User: The target is the molybdopterin synthase sulfur carrier subunit from Psychrobacter.

Target sequence: MSITDATMDINILYFAGLADEAKCHEEKVTVRQSLSLTGLYEHLSQKHRFSRPQSQLRVAVNDYFVKWNEAIYDGDNVVFILPVAGG

Starting nanobody, numbered sequentially: QVQLQESGGGLVQAGGSLRLSCAASGSVSHIRMVDWDRQAPGKQRELVATILDSGRGFYADSVKGRFTISRDNAKNTVYLQMNSLKPEDTAVYYCNARIWDRYGELGDYWGQGTQVTVSS

A model of the two together, with the target as the first chain:
């Protein structure tokens, strides 16, 4: 009998243009525990057809900006932020 | 049209506090978001804090628990309260804002920078 792959629930908060494209301000997703922040964004971008590549965004976990290779854990709040351009 | 004015920088001893202000004036309808960046000599520009129109703030790990970003929508002003300052916080601080003007146009605006110097 197989053990189900370990999963985690991630809370996504959408602001500005990403909220418009997602047609919601927040979303809970269940993903494999090994999924990276990059992989998470790719999944959500395909689901919602986001117009922004990852390279234009900053990511925050639990109110703090992190590198895209930061580990995420069950219950984390993840936010994608488009910084003010040109800076 | 729209102008940003930064203020509040200066020289302060380690452990001290400063409050930076980023005031938007002119044809401002609504500040959608403000970033505070900083750049120390010889270093890359670093995002320090962001505030969204909801009032929700986000911070660099390097300023965790010491800096607080806030906004006063009636004054079209965003503040960065900097407590427990360290010499490593020495930098030019820039506010950058995404603003809806009164004509329905969304634009990006950048401040000139204000020097913060923290002496040991």
């Amino acid at each position: 009998m197989s053990i189900t792959d370990a999963t985690m629930d991630i809370n996504i908060l959408y602001f500005a243009g990403l909220a418009d494209e997602a047609k919601c301000h927040e979303e809970k997703v269940t993903v494999r525990q090994s999924l990276s922040l990059t992989g998470l964004y790719e999944h959500l971008s395909q689901k919602h057809r986001f117009s922004r590549p990852q390279s234009q965004l900053r990511v925050a976990v639990n109110d703090y900006f992190v590198k895209w290779n930061e580990a995420i854990y069950d219950g984390d709040n993840v936010v994608f932020i488009l910084p003010v351009a040109g800076g | 049209q729209v102008q940003l004015q930064e203020s509040g920088g200066g020289l302060v001893q380690a452990g001290g506090s400063l409050r930076l202000s980023c005031a938007a004036s002119g044809s401002v309808s609504h500040i959608r978001m403000v970033d505070w960046d900083r750049q120390a000599p010889g270093k890359q520009r670093e995002l320090v804090a962001t505030i969204l129109d909801s009032g929700r703030g986000f911070y660099a790990d390097s300023v965790k628990g010491r800096f607080t970003i806030s906004r006063d929508n009636a004054k079209n002003t965003v503040y960065l309260q900097m407590n427990s300052l360290k010499p490593e916080d020495t930098a030019v601080y820039y506010c950058n804002a995404r603003i809806w003007d009164r004509y329905g146009e969304l634009g990006d605006y950048w401040g000139q920078g204000t020097q913060v110097t923290v002496s040991s």

Every structure and effect on binding here comes from computation rather than experiment.

Does the nanobody's Thr50→Tyr variant outperform the starting design at binding?

Model: No, it is predicted to underperform badly. Thr50 in CDR2 rests against target Phe65, and with tyrosine no reliable complex emerges. The ring is probably too bulky for that space.

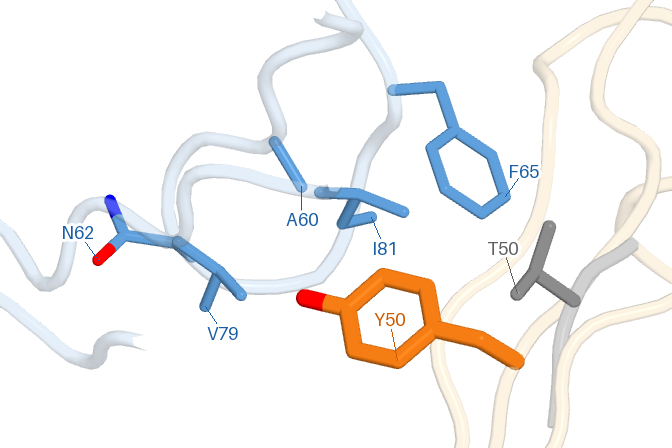
Thr50→Tyr near target Phe65 and Ile81, with the old side chain gray, the new one orange and target residues blue. Only one of the repeated predictions is pictured each time, with dashes for its possible hydrogen bonds; the text counts only contacts that most of the models share.

User: Is Arg32→Glu worth synthesizing if my goal is tighter binding?

Model: Yes, likely worth it: predicted binding improves, making this the working design. Arg32 in CDR1 lies against target Ala16, which glutamate only grazes. That reduced contact does not explain the gain.

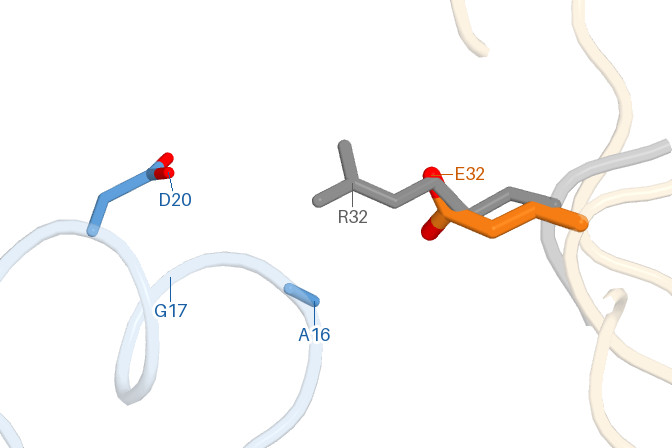
Arg32→Glu beside target Ala16, Gly17 and Asp20.

User: With Glu32 in place, would Thr50→Tyr be a step backward?

Model: Yes, modelled binding worsens sharply again. Threonine's contact with target Phe65 gives way to an uncertain binding mode, so the CDR1 change does not rescue tyrosine.

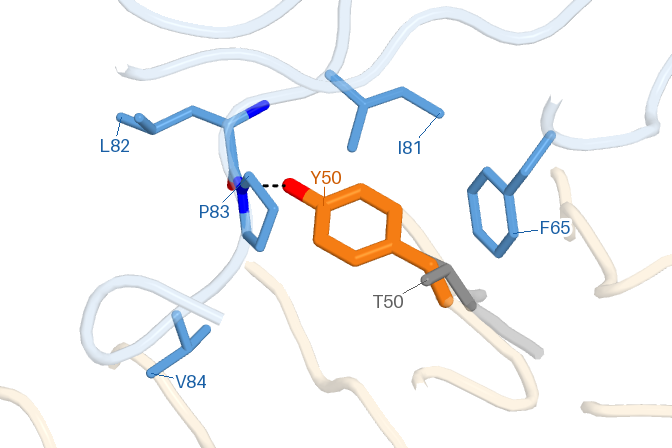
Thr50→Tyr among target Phe65, Ile81 and Pro83.

User: Is binding lower or higher after Glu32→Thr?

Model: Lower, by prediction, so Glu32 stays. Threonine loses even the light touch on target Ala16. Since glutamate also beats arginine, which makes fuller contact, negative charge may matter more here than packing.

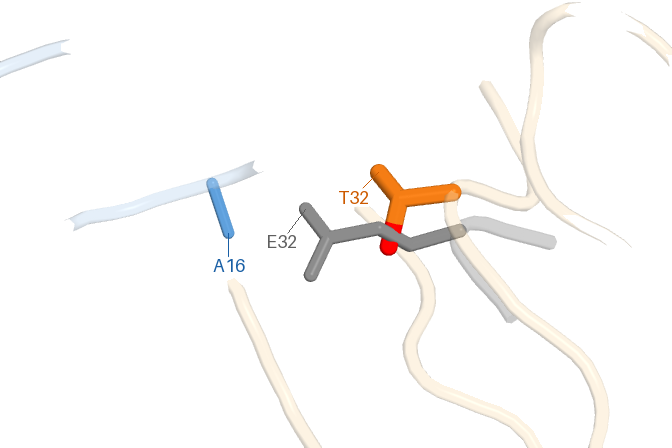
Glu32→Thr near target Ala16.

User: Up, down, or flat: how does Asp35→Leu + Ser54→Trp + Phe58→Asp + Asn96→Lys affect binding?

Model: Far down in the prediction, with no dependable placement on the target. Beforehand, Asp35 hydrogen-bonds to the backbone of target Val84, Asn96 touches that valine, and Ser54 has no stable contact. Phe58 covers target Ala60, Asp63, Phe65, Val79 and Ile81. Aspartate plausibly suits this greasy, partly acidic patch poorly, but no single mutation can be blamed.

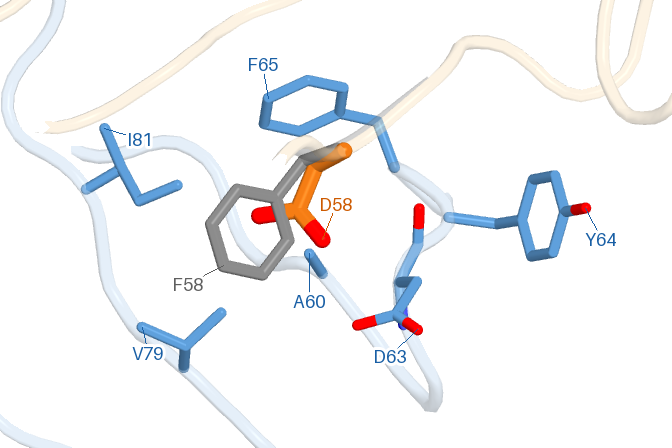
Phe58→Asp, overlaid on the earlier design's pose, with target Ala60, Asp63, Phe65 and Ile81.

User: Does Thr50→Ile outperform the working design?

Model: No, they are predicted to perform alike, and Thr50 stays. Isoleucine keeps target Phe65 and reaches Ile81, while binder Asp35 gains packing and a backbone hydrogen bond at target Ala85. A compact branched side chain apparently fits where tyrosine does not, though the added contacts bring no benefit.

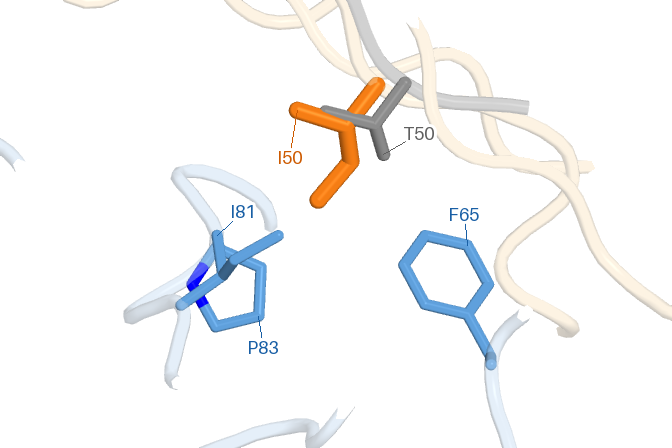
Thr50→Ile with target Phe65, Ile81 and Pro83.

User: Is Glu32→Asp + Asp35→Arg + Ser54→Arg + Arg56→Met worth making for tighter binding?

Model: No, it is expected to bind much worse, and its docking is unresolved. It removes Arg56's salt bridge to target Asp63 and reverses the charge of Asp35, the partner of target Val84's backbone. Either could hurt, although the peripheral changes at 32 and 54 cannot be cleared.

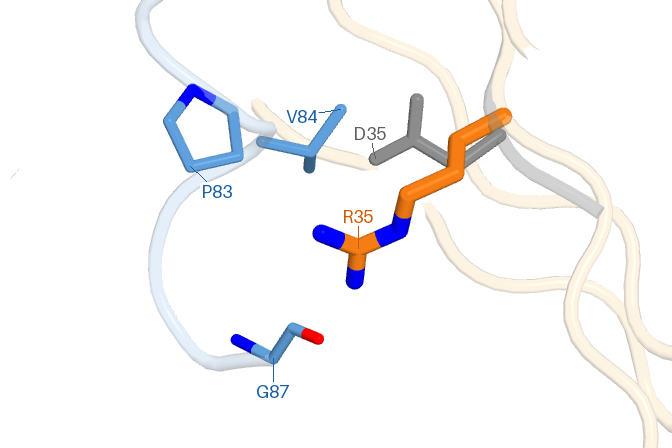
Asp35→Arg near target Pro83, Val84 and Gly87.

User: Would Arg98→Leu be a step backward?

Model: Yes, computed binding falls steeply, leaving no trustworthy pose. Arg98 in CDR3 hydrogen-bonds to the backbone of target Leu82 and Pro83 and leans on Val84. Leucine's side chain cannot donate hydrogen bonds, which suggests that these anchor the target loop.

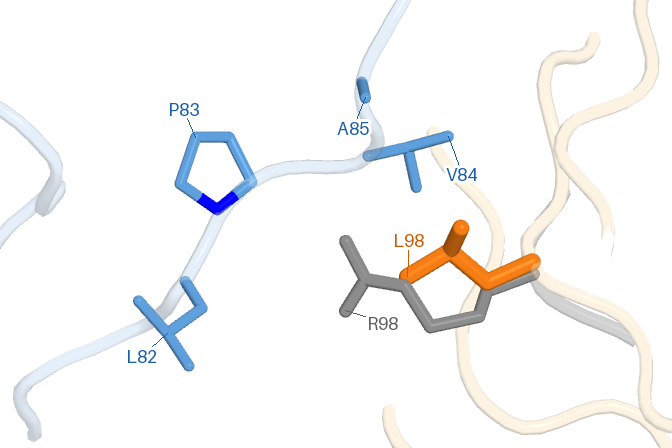
Arg98→Leu beside target Leu82, Pro83 and Val84.

User: Is binding lower or higher after Asp108→Ala?

Model: Higher in the model, so Ala108 joins the working design. Aspartate at this CDR3 position presses against target Val84, whereas alanine just brushes Val84 and Ala85. Binder Met33 also loses contact with target Pro83. The benefit may come from removing a charge beside a nonpolar surface.

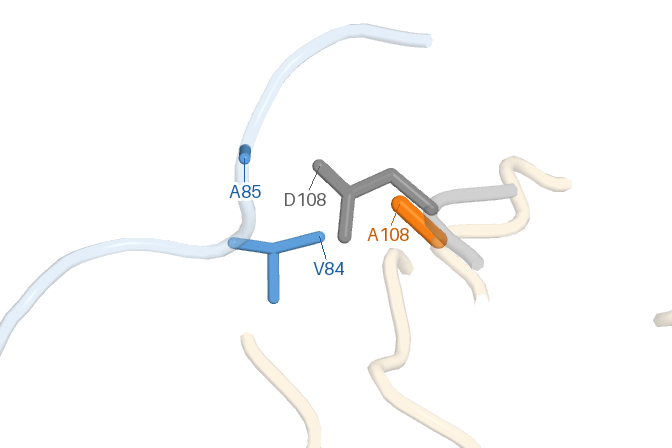
Asp108→Ala next to target Val84 and Ala85.

User: Up, down, or flat for Met33→Ile?

Model: Flat, as predicted, so Met33 stays. In CDR1, methionine touches target Phe15, Ile81 and Val84, while isoleucine keeps only Phe15. Target Val84 also loses its hydrogen bond with binder Asp35 and its packing with binder Arg98, so those contacts seem dispensable.

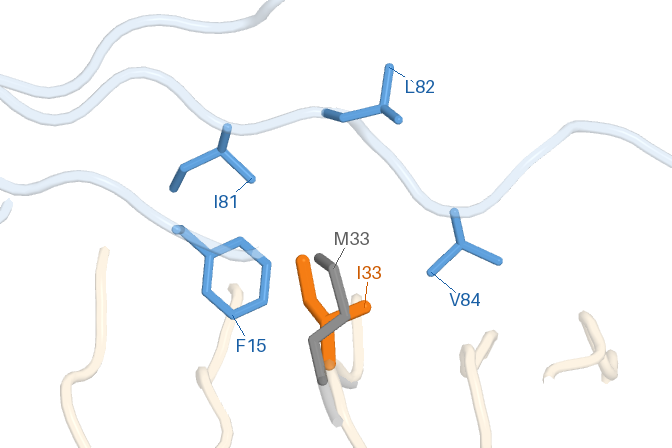
Met33→Ile among target Phe15, Ile81 and Val84.

User: Does Phe58→Leu outperform the working design?

Model: No, it underperforms by a wide computed margin. Leucine holds most of this CDR2 position's patch but loses target Val79. Hydrogen bonds from binder Asp35 to target Val84 and binder Arg98 to target Pro83 also disappear. These losses may outweigh new packing by binder Met33, Leu52 and Arg56 against target Pro83, Ile81 and Leu13, respectively.

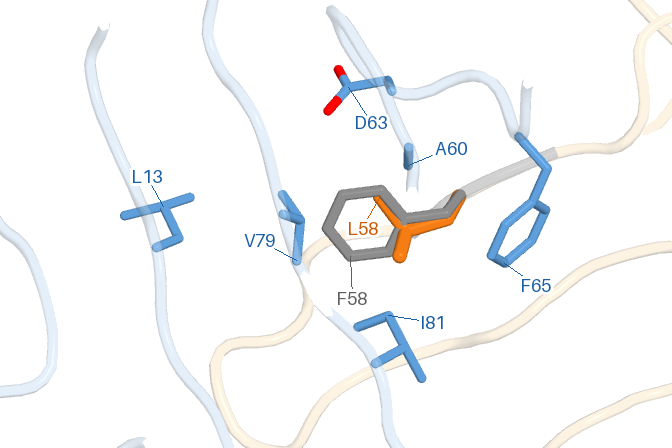
Phe58→Leu with target Ala60, Phe65, Val79 and Ile81.

User: Is Met33→Leu + Asp35→Gly + Leu52→Tyr + Phe58→Met worth synthesizing?

Model: No, predicted binding is far weaker, with no convincing complex. The original residues meet target Phe15, the Val84 backbone and the patch around Phe65. Disturbing them together may be too much, but their separate effects are unknown.

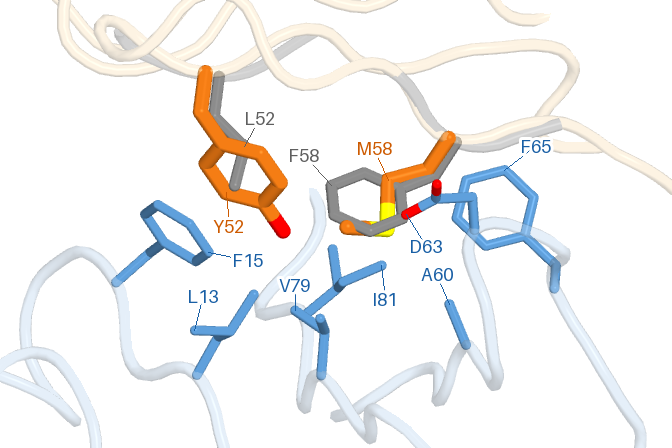
Phe58→Met + Leu52→Tyr near target Phe15, Phe65 and Ile81.

User: Would Leu106→Glu be a step backward?

Model: No, the prediction is more like standing still, and the working design is unchanged. Neither residue at this CDR3 position holds a target contact. Binder Met33 picks up target Pro83, while binder Asp35 loses its bond to target Val84 and binder Trp110 leaves target Gly86.

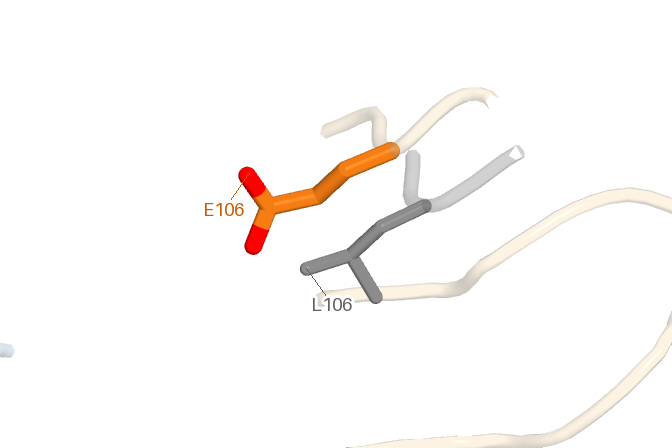
Leu106→Glu, with no target residue close enough to draw.

User: Is binding lower or higher after Ala97→Thr?

Model: Lower, according to the model. Both residues only skim target Val84, but neighbouring binder Arg98 loses its hydrogen bond to target Leu82. The branched threonine may nudge CDR3, a cost that new contact between binder Met33 and target Pro83 apparently fails to offset.

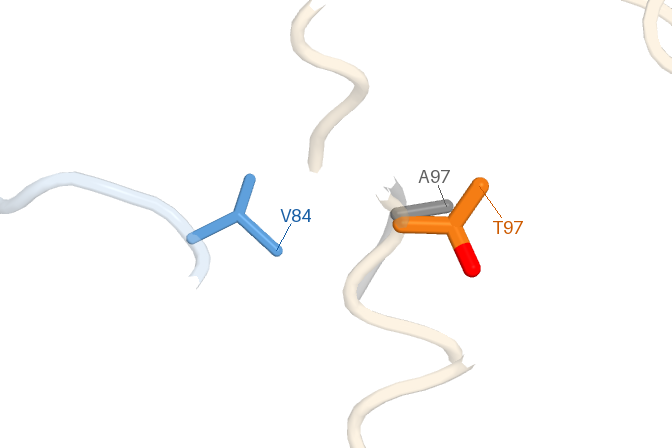
Ala97→Thr near target Val84.

User: Up, down, or flat for Asp35→Ser + Leu52→Phe + Tyr59→Glu + Arg98→Ser?

Model: Sharply down in predicted binding, without a settled pose. Tyr59 normally pairs its backbone with target Asp63 and Phe65 and rests on Tyr64, while the other three engage target Phe15 and the Leu82 to Val84 loop. Losing Arg98 is a plausible cause given the leucine result, but it is not isolated here.

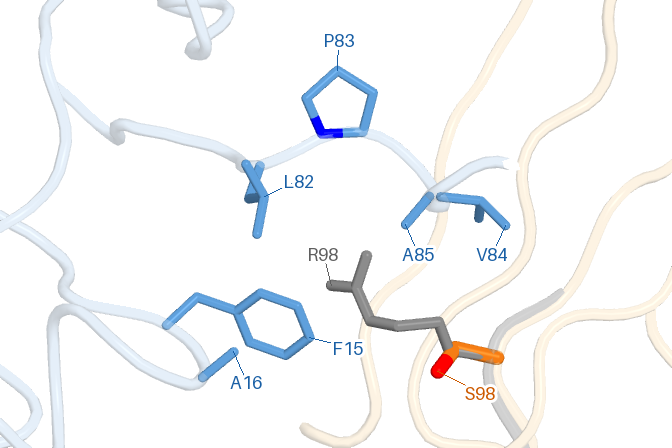
Arg98→Ser, overlaid on the earlier design's pose, with target Leu82, Pro83 and Val84.

User: Does His30→Phe + Met33→Ile + Phe58→Leu + Leu106→Glu outperform the working design?

Model: Yes, it is predicted to outperform, and all four mutations carry forward. Positions 30 and 106 have no lasting target contact before or after. Ile33 trades methionine's packing for glancing contact with target Ile81, Leu82 and Val84. Leu58 again loses target Val79, and binder Arg56 gains target Leu13. Binder Asp35 and Arg98 let go of target Val84.

Alone, Phe58→Leu is very damaging, Met33→Ile and Leu106→Glu are neutral, and His30→Phe is untested, so context evidently matters. Arg98 keeps its bond to target Pro83 this time, which may make Leu58 tolerable, but the contacts do not explain the gain.

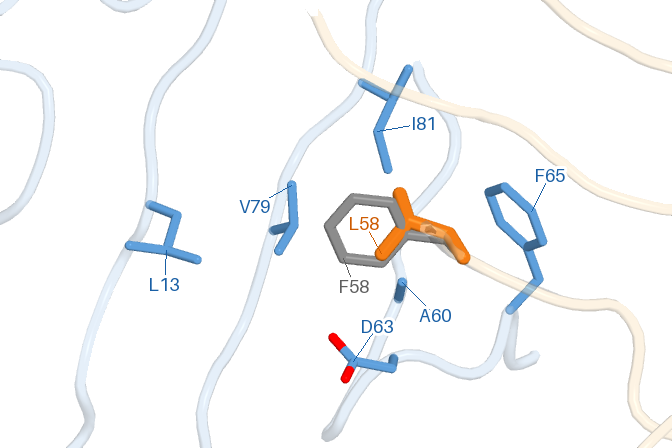
Phe58→Leu amid target Leu13, Ala60, Phe65 and Ile81.

User: Is Leu52→His worth synthesizing for tighter binding?

Model: No, it is expected to bind far worse, so Leu52 stays in CDR2. Both side chains sit against target Phe15. The more polar histidine is probably a poorer partner for that hydrophobic ring, even though contact persists.

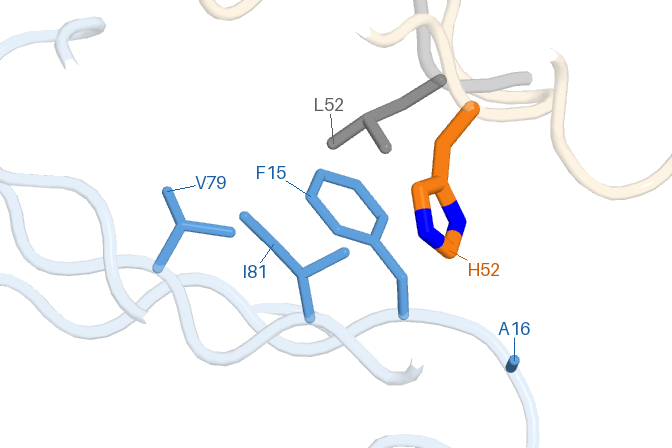
Leu52→His beside target Phe15, Ala16 and Ile81.

User: Which design is best overall, and what does this target want?

Model: The best carries His30→Phe + Arg32→Glu + Met33→Ile + Phe58→Leu + Leu106→Glu + Asp108→Ala. Its predicted binding is far better than the starting design's, with a confidently modelled interface.

Final sequence: QVQLQESGGGLVQAGGSLRLSCAASGSVSFIEIVDWDRQAPGKQRELVATILDSGRGLYADSVKGRFTISRDNAKNTVYLQMNSLKPEDTAVYYCNARIWDRYGEEGAYWGQGTQVTVSS

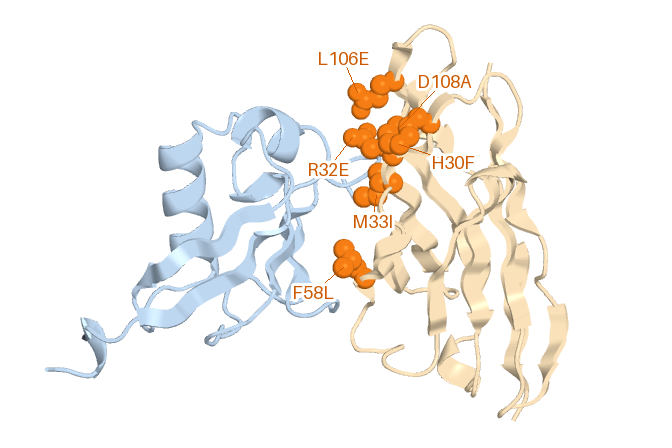
The final complex, with the target pale blue, the binder pale orange and side chains that differ from the start as orange spheres.

The predictions favor hydrophobic packing framed by polar anchors. Binder Leu47, Thr50 and Leu58 gather around target Phe65, and binder Leu52 covers target Phe15. Position 50 suits a compact side chain, 52 a nonpolar one, and 58 a hydrophobic one, with leucine succeeding only in combination.

Arginine at 98, bonding to the backbone of target Leu82 and Pro83, is the best-supported anchor. The final model also has binder Tyr59's backbone pairing, binder Trp110 against target Ala85, and salt bridges from binder Asp35 and Arg56 to target Arg58 and Asp63, respectively, though none of these is tested alone.

At the edges, the predictions favor glutamate at 32 and alanine at 108. They argue against tyrosine at 50, histidine at 52, threonine at 32 or 97, and giving up Arg98.